# An antibody Fv against a bacterial VOC family protein

The starting design is an antibody Fv that sits on a largely helical patch of a bacterial VOC family protein, mainly through CDR-H3 and CDR-L2.

Target: MITGHNHTSFTVSDLERSVDFYTGVLGFTLERRFEVEGAGISSIVGFDGAHLKIAFVRLGDFRLELVEYVAPPGRKLETATNNVGSAHIAFTTDDVDATYEELKAMGIRFRNAPTRSRADRPRVAYFHDPDGYTLEIVEPL

Starting design: VH: QVQLVQSGAEVKKPGSSVKVSCKASGYTSAIRLISWVRQAPGQGLEWIGGIDSEDDETNYNAKFQGRVTITVDKSTTTAYMELSSLRSEDTAVYFCARIVLRPLISFLLVWGQGTTVTVSS VL: DIQMTQSPSSLSASVGDRVTITCKASQSIGNGLAWYQQKPGKAPKFLIYARLNFNSGVPDRFSGSGSGTDFTLTISSLQPEDFATYFCQQYSNGRFTFGQGTKLEIK

Structure prediction before any mutation:
Amino acid sequence: MITGHNHTSFTVSDLERSVDFYTGVLGFTLERRFEVEGAGISSIVGFDGAHLKIAFVRLGDFRLELVEYVAPPGRKLETATNNVGSAHIAFTTDDVDATYEELKAMGIRFRNAPTRSRADRPRVAYFHDPDGYTLEIVEPL
Amino acid sequence: QVQLVQSGAEVKKPGSSVKVSCKASGYTSAIRLISWVRQAPGQGLEWIGGIDSEDDETNYNAKFQGRVTITVDKSTTTAYMELSSLRSEDTAVYFCARIVLRPLISFLLVWGQGTTVTVSS
Amino acid sequence: DIQMTQSPSSLSASVGDRVTITCKASQSIGNGLAWYQQKPGKAPKFLIYARLNFNSGVPDRFSGSGSGTDFTLTISSLQPEDFATYFCQQYSNGRFTFGQGTKLEIK
Repeated sequence: MITGHNHTSFTVSDLERSVDFYTGVLGFTLERRFEVEGAGISSIVGFDGAHLKIAFVRLGDFRLELVEYVAPPGRKLETATNNVGSAHIAFTTDDVDATYEELKAMGIRFRNAPTRSRADRPRVAYFHDPDGYTLEIVEPL
Repeated sequence: QVQLVQSGAEVKKPGSSVKVSCKASGYTSAIRLISWVRQAPGQGLEWIGGIDSEDDETNYNAKFQGRVTITVDKSTTTAYMELSSLRSEDTAVYFCARIVLRPLISFLLVWGQGTTVTVSS
Repeated sequence: DIQMTQSPSSLSASVGDRVTITCKASQSIGNGLAWYQQKPGKAPKFLIYARLNFNSGVPDRFSGSGSGTDFTLTISSLQPEDFATYFCQQYSNGRFTFGQGTKLEIK
């Protein structure tokens, strides 16, 4: 029986850069970091000679795994939200305007300023992590 | 955008006090986490202290403990720094800045324009 | 208290030069270092986290590196607007500490 969520995972090109982004820019806490290789992990991920650098970062109850494949290297995917197989993560903020301004001042480029599709919908803004994964900030109603 | 606008320049005599204001605009939470930093002529940056206006918790550089008081008036979105028993070495530009808290490093993102305080007899 | 020591204290360079400014903490601060740029008569401006080199809002010529006690700010090709004073900063136990600054002057 599946009893809950354990983590979400993003494959990243540079683990240190991604950890610095999620912790330093987005305010996640680094939970742990380790490196793994050998027959065990190779069997689990399905790649011979797998060598992974892994970090877990946390924001509240949300746990994000960041994985760098040292071997074998993969290719970068097109992560635009209209592509099948893409995904994004939305984060709740208590003040979307303040969060937008702070992140923008830190160098984050947003698709647009916070807006809503209708007057009765939450205000949102989209941006990206260092590898182009779509991230979103949302101010609840 | 968040802006911090400080009060104008002051000329003070030794032994007196100065109270510098820092008004936030842009959004209501902008005044929550404020730090004060000074810079004497030709010198580096020296942290004075800070305040979290949510609980009025203050933290001061030990060098200024006992002479400095940092407060926030939420109704006017204005922070204040009062420095007493002024001496000539207190001559400096005084800056307010908004603190951004992050687990690995907290930093000062938005700065006021600075307030020149001159202490001379 | 953690002390931050920058070197050099001043530096003369020409447009197009590569320059390196270092910051040393008196004890390990992990990755927790920020850099500021200050032009004469202006407030300091937040520039970069240590090792944060993906910024689209900071010119690509600026990069930070280091961890533990030794950190470096590198400007790969100086532009006229880069002549300023640079400060490093750490944060610990509710307290901010700045390096003494590095003044970058035109040669």

Numbering is sequential along each chain. Heavy R98 forms a salt bridge with target E102, and light R51 pairs with target E16 and D20. Heavy F107 and light Y49 rest against target M106. All structures and binding effects here are computed predictions, not measurements.

## Round 1: light F to N at position 54

Light F54 lies against target R17, F21, V25 and P130. What happens with a small, polar asparagine?

Predicted affinity is about the same, and F54 stays. The asparagine has no steady target contact, suggesting that the ring contributes less than its contacts imply.

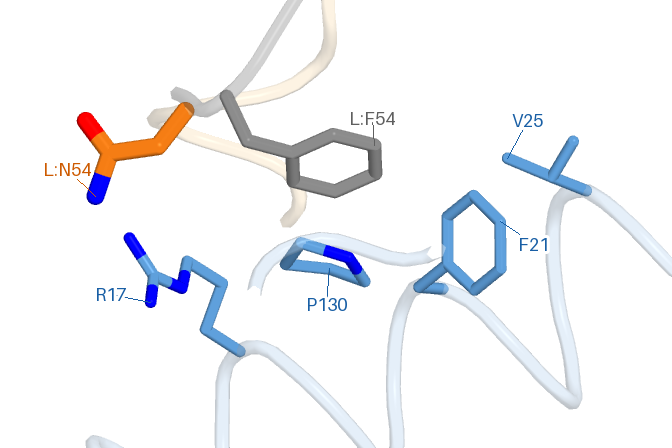
Light F to N at position 54, with the old side chain gray, the new one orange, and target R17, F21, V25 and P130 blue. Each close-up shows one of several predicted models, with close polar atoms joined by dashes; some don't hold up in repeat predictions, and the text doesn't count them.

## Round 2: light F to W at position 54

How does a larger ring fare on that same patch of the target?

Again, predicted affinity hardly moves, and F54 remains. Tryptophan touches target F21 and V25, so the site seems to accept extra bulk without rewarding it.

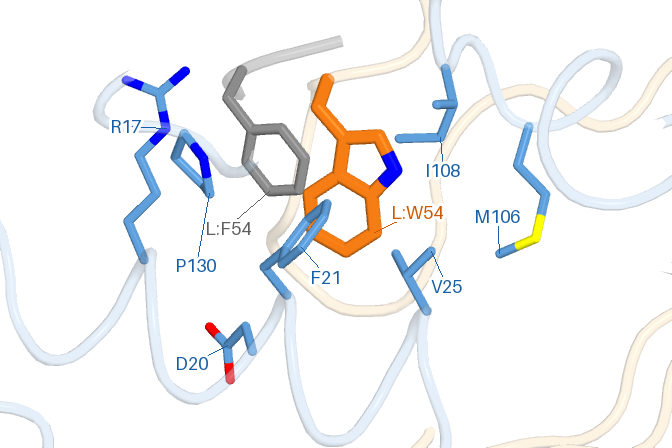
Light F to W at position 54, near target R17, F21, V25 and P130.

## Round 3: heavy L to H at position 109

Heavy L109, in CDR-H3, rests on target E102 and A105. What does histidine do here?

The variant is expected to be a weaker binder and is dropped. It cannot be placed confidently on the target; perhaps a polar ring fits this helix less well than leucine.

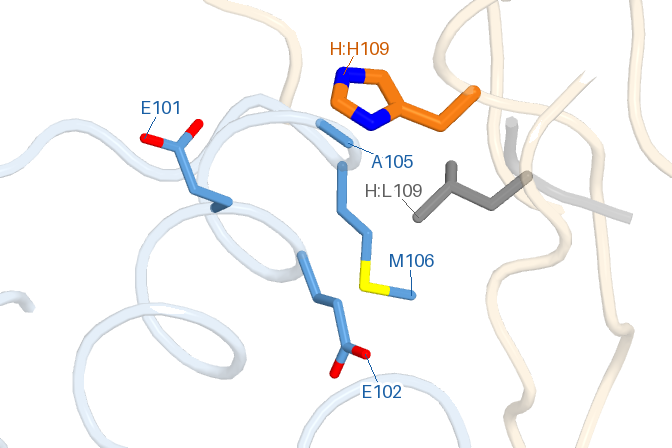
Heavy L to H at position 109, near target E102, A105 and M106.

## Round 4: heavy L to S at position 104

Heavy L104, also in CDR-H3, leans on target T23. What follows from shrinking it to serine?

Predicted affinity increases, making this the best design so far. Serine only grazes target T23 and G24, but heavy R102 gains a hydrogen bond to the target G24 backbone, and heavy L109 reaches target M106. A smaller residue may let the loop settle better.

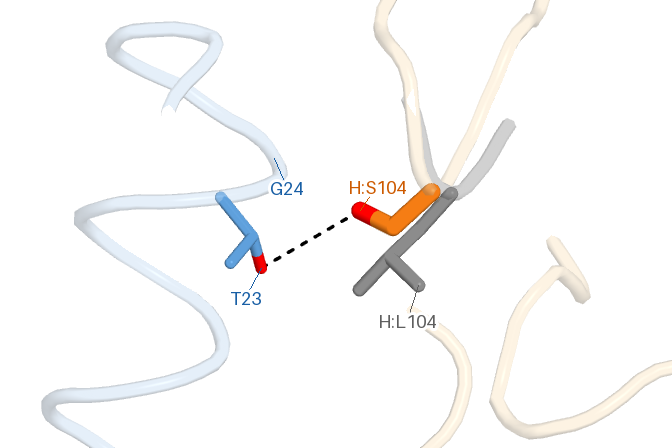
Heavy L to S at position 104, beside target T23 and G24.

## Round 5: heavy I to M at position 34

Heavy I34, in CDR-H1, has no steady target contact. Does methionine make a difference?

Predicted affinity is essentially unchanged, so I34 stays. Methionine does not engage the target either, which probably explains this, although light N55 gains contact with target M106.

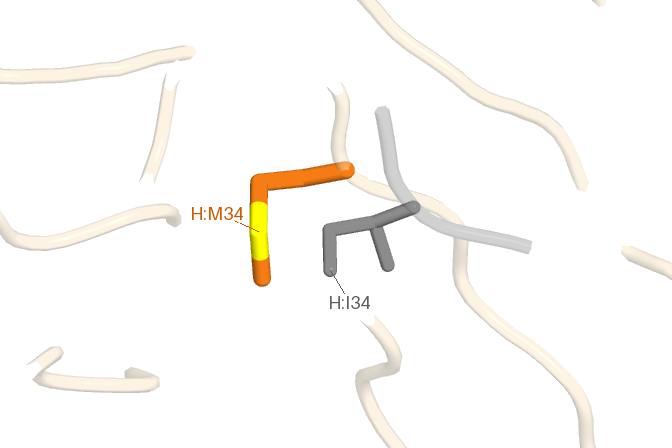
Heavy I to M at position 34, with no target residue close enough to draw.

## Round 6: heavy R to Y at position 102

Heavy R102, in CDR-H3, hydrogen-bonds to the backbone of target G24 and V25 and forms a salt bridge with target E102. How does tyrosine compare?

Predicted affinity decreases sharply, and R102 is retained. No reliable binding arrangement emerges, plausibly because tyrosine lacks arginine's charge and spread of hydrogen-bond donors.

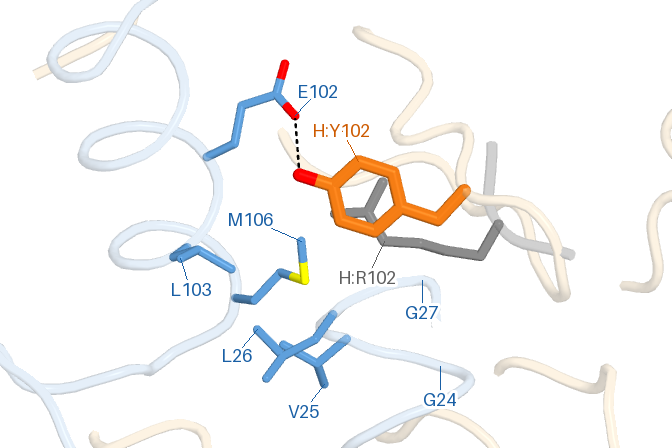
Heavy R to Y at position 102, near target G24, V25 and E102.

## Round 7: light S to R at position 56

Light S56, in CDR-L2, just brushes target G107. What does a long, positive side chain change?

Predicted affinity holds about level, and S56 stays. Arginine lies against target R109, where repulsion between like charges may offset the added contact.

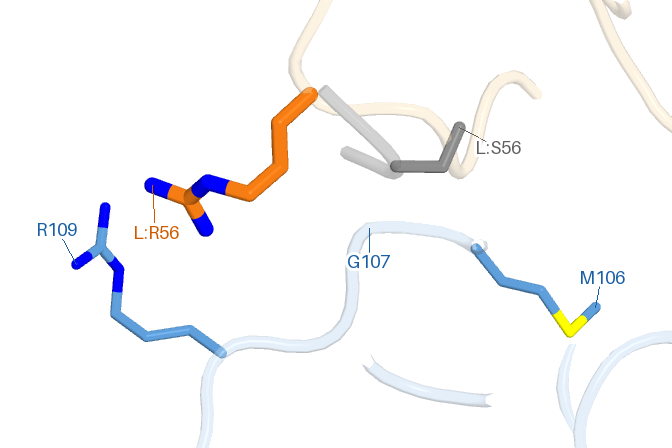
Light S to R at position 56, near target M106, G107 and R109.

## Round 8: heavy S to W at position 104

Heavy S104 only skims target T23 and G24. What if tryptophan takes its place?

This design is expected to be a weaker binder, so serine remains. Tryptophan touches target T23 and L30, but its bulk may keep the loop from seating well.

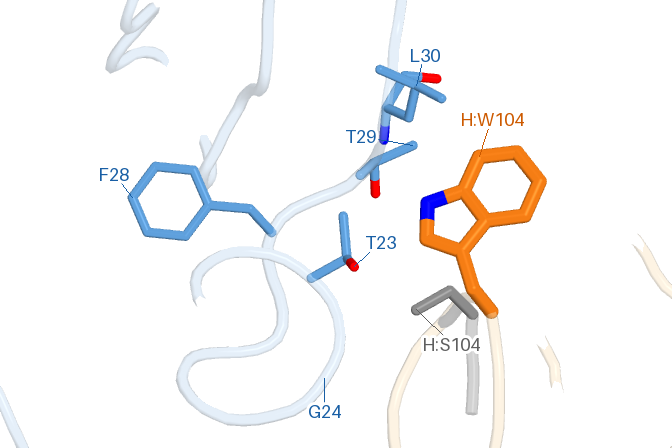
Heavy S to W at position 104, near target T23, G24 and L30.

## Round 9: light R to D at position 51

Light R51, in CDR-L2, forms salt bridges with target E16 and D20 but also lies near positive target R33. What does reversing its charge do?

The result is expected to be a much weaker binder and is set aside. Its placement is uncertain; aspartate probably turns attraction to the acidic pair into repulsion.

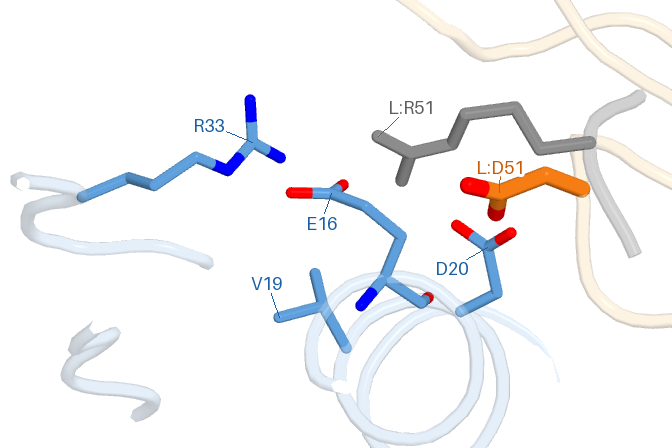
Light R to D at position 51, laid onto the earlier design's pose, with target E16, D20 and R33.

## Round 10: heavy S to N at position 29

Heavy S29, in CDR-H1, makes glancing contact with target D95 and A98. How does asparagine fare?

Predicted affinity stays much the same, and S29 is kept. Asparagine finds no steady partner, and there seems to be little to lose here.

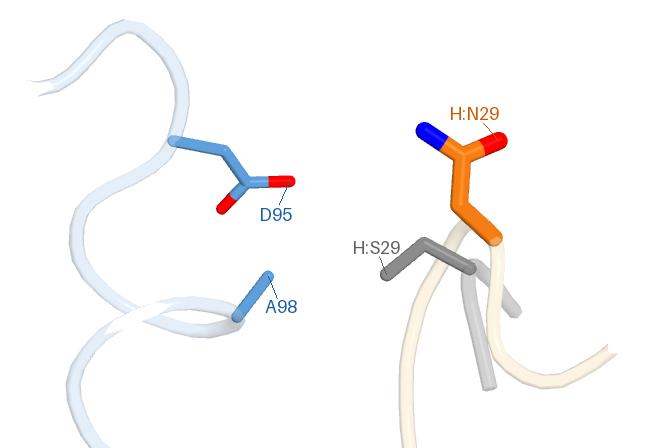
Heavy S to N at position 29, near target D95 and A98.

## Round 11: light L to P at position 52

In the best design so far, light L52 touches target R17. What does proline do at this point in CDR-L2?

Predicted affinity increases greatly, and the mutation is carried forward alongside heavy S104. Proline rests on target R17 and D20. Heavy V100 now meets target M106, and heavy S104 settles against target T23, hydrogen-bonding to its backbone, while heavy R102 lets go of target G24. Proline restricts the backbone and may hold CDR-L2 in a shape that seats both chains better.

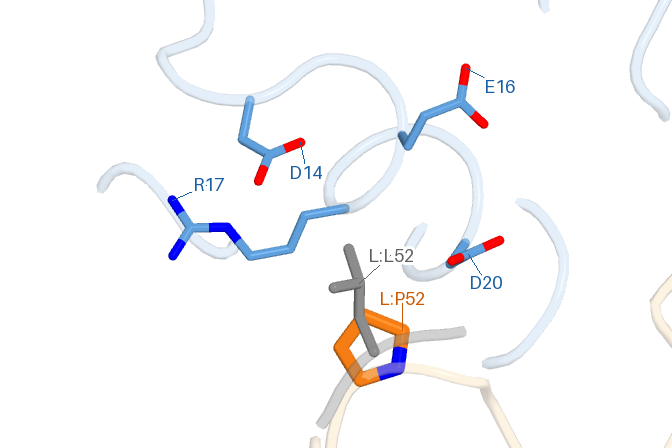
Light L to P at position 52, near target E16, R17 and D20.

## Round 12: heavy R to W at position 102

Heavy R102 now touches target G27 while still bonding to the V25 backbone and pairing with E102. What happens with tryptophan?

A large decrease in predicted affinity leaves R102 in place. The variant has no dependable pose, and as with tyrosine, a ring probably cannot replace arginine's polar interactions.

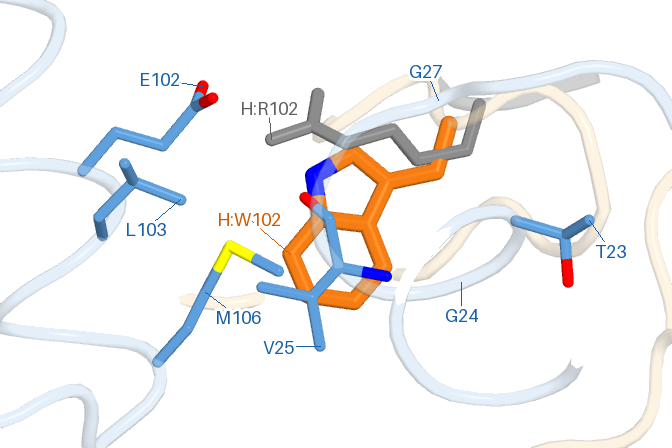
Heavy R to W at position 102, laid onto the earlier design's pose, with target V25, G27 and E102.

## Round 13: light N to H at position 55

Light N55, in CDR-L2, has only faint contact with target M106 and G107. Does histidine change anything?

Predicted affinity decreases steeply, so N55 stays. Histidine's own contacts are equally faint and do not explain this. Elsewhere, heavy S29 gains a hydrogen bond to target D95, but heavy V100, heavy S104 and light F46 lose their packing against target M106, T23 and A105, respectively. The whole interface may shift.

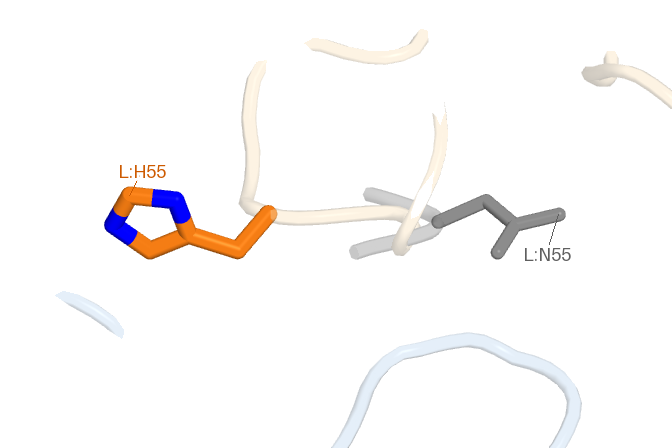
Light N to H at position 55, with the old binder laid onto the new pose and no target residue close enough to draw.

## Round 14: light R to L at position 51

Light R51 still pairs with target E16 and D20, close to R33. How does uncharged leucine compare?

This variant is expected to be a far weaker binder, and R51 remains. Leucine touches target D20 and G24 without salt bridges, and the changes elsewhere repeat those of round 13. Together with the aspartate result, this suggests that the positive charge matters.

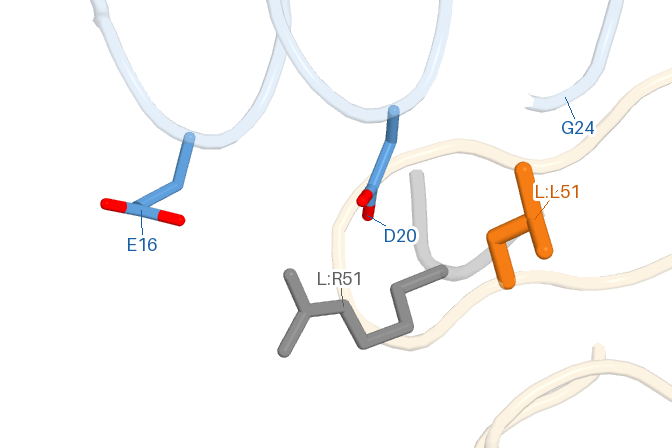
Light R to L at position 51, near target E16, D20 and G24.

## Round 15: heavy S to R at position 104

Heavy S104 sits against target T23 and bonds to its backbone. What does arginine bring?

Predicted affinity decreases greatly, and the mutation is discarded. Arginine still touches T23 and gains a salt bridge with target D20, but the backbone bond disappears. Despite new contacts from heavy R102 and light Y49, heavy V100 loses target M106, and light F46 loses target A105 and M106. The long side chain may tilt the binder off that helix.

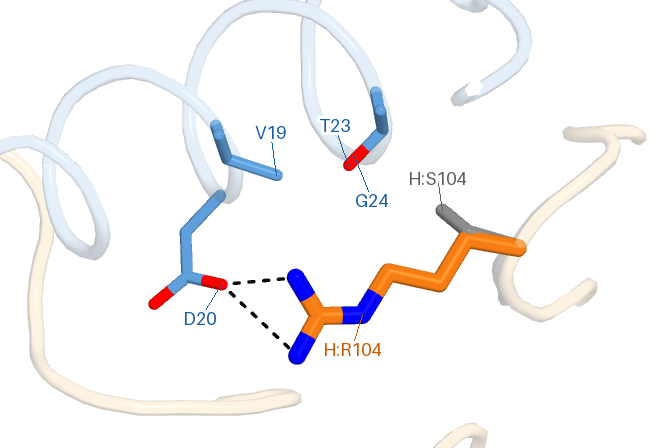
Heavy S to R at position 104, near target D20, T23 and G24.

## Round 16: heavy F to R at position 107

Heavy F107, in CDR-H3, lies against target M106. What follows when it becomes arginine?

The design is expected to be a much weaker binder, so F107 stays. No convincing pose is found, probably because a charged group suits methionine's nonpolar surface poorly.

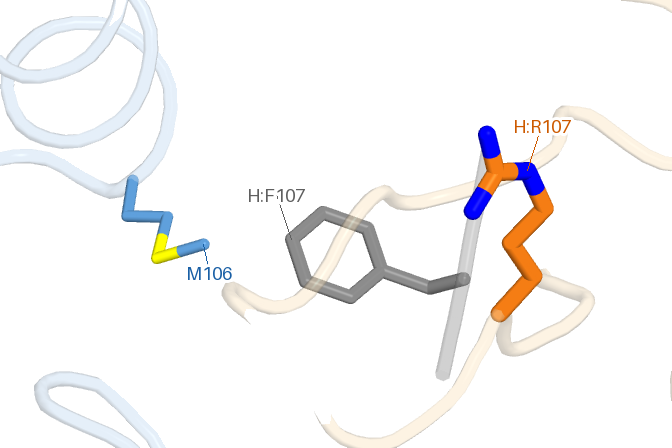
Heavy F to R at position 107, beside target M106.

## Round 17: heavy S to T at position 104

Heavy S104 hydrogen-bonds to the target T23 backbone. What about threonine, which keeps the hydroxyl and adds a methyl group?

Predicted affinity decreases, and serine is retained. Threonine touches T23 without the hydrogen bond, and heavy V100 and light F46 lose the same contacts as in round 15. Even a methyl group may crowd this spot.

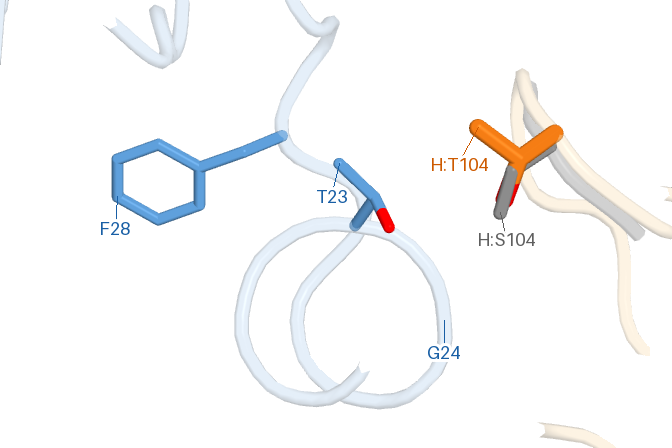
Heavy S to T at position 104, near target T23, G24 and F28.

## The resulting design

The best design overall combines heavy L to S at position 104 with light L to P at position 52. It is expected to be a much stronger binder than the start, though confidence in its modelled interface is moderate.

Final design: VH: QVQLVQSGAEVKKPGSSVKVSCKASGYTSAIRLISWVRQAPGQGLEWIGGIDSEDDETNYNAKFQGRVTITVDKSTTTAYMELSSLRSEDTAVYFCARIVLRPSISFLLVWGQGTTVTVSS VL: DIQMTQSPSSLSASVGDRVTITCKASQSIGNGLAWYQQKPGKAPKFLIYARPNFNSGVPDRFSGSGSGTDFTLTISSLQPEDFATYFCQQYSNGRFTFGQGTKLEIK

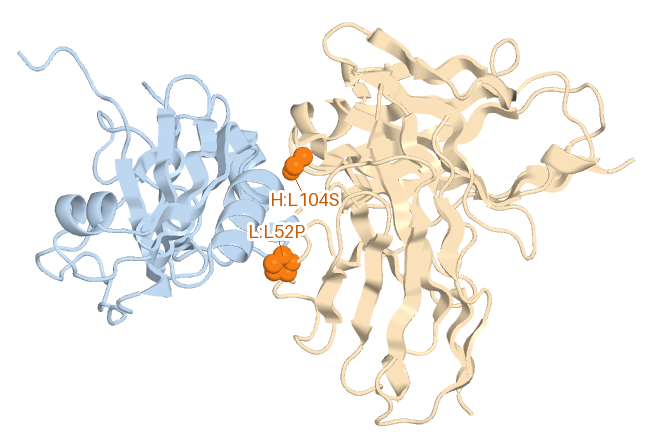
The final complex, with the target pale blue, the binder pale orange and the mutated side chains as orange spheres.

## What this target wants

The predictions favor arginine at light 51, facing target E16 and D20, and at heavy 102, reaching target E102 and the V25 backbone. Around target A105 and M106 they favor nonpolar side chains, namely heavy F107 and L109. Heavy Y27, R98, V100 and P103 and light F46 and Y49 also line the interface but are untested.

Loop fit appears important too: the predictions prefer proline at light 52, a small serine at heavy 104, and asparagine over histidine at light 55. They are indifferent to the mutations tried at light 54 and 56 and heavy 29 and 34. They argue against removing either favored arginine, putting polar groups at heavy 107 or 109, or enlarging heavy 104, even when that adds a salt bridge.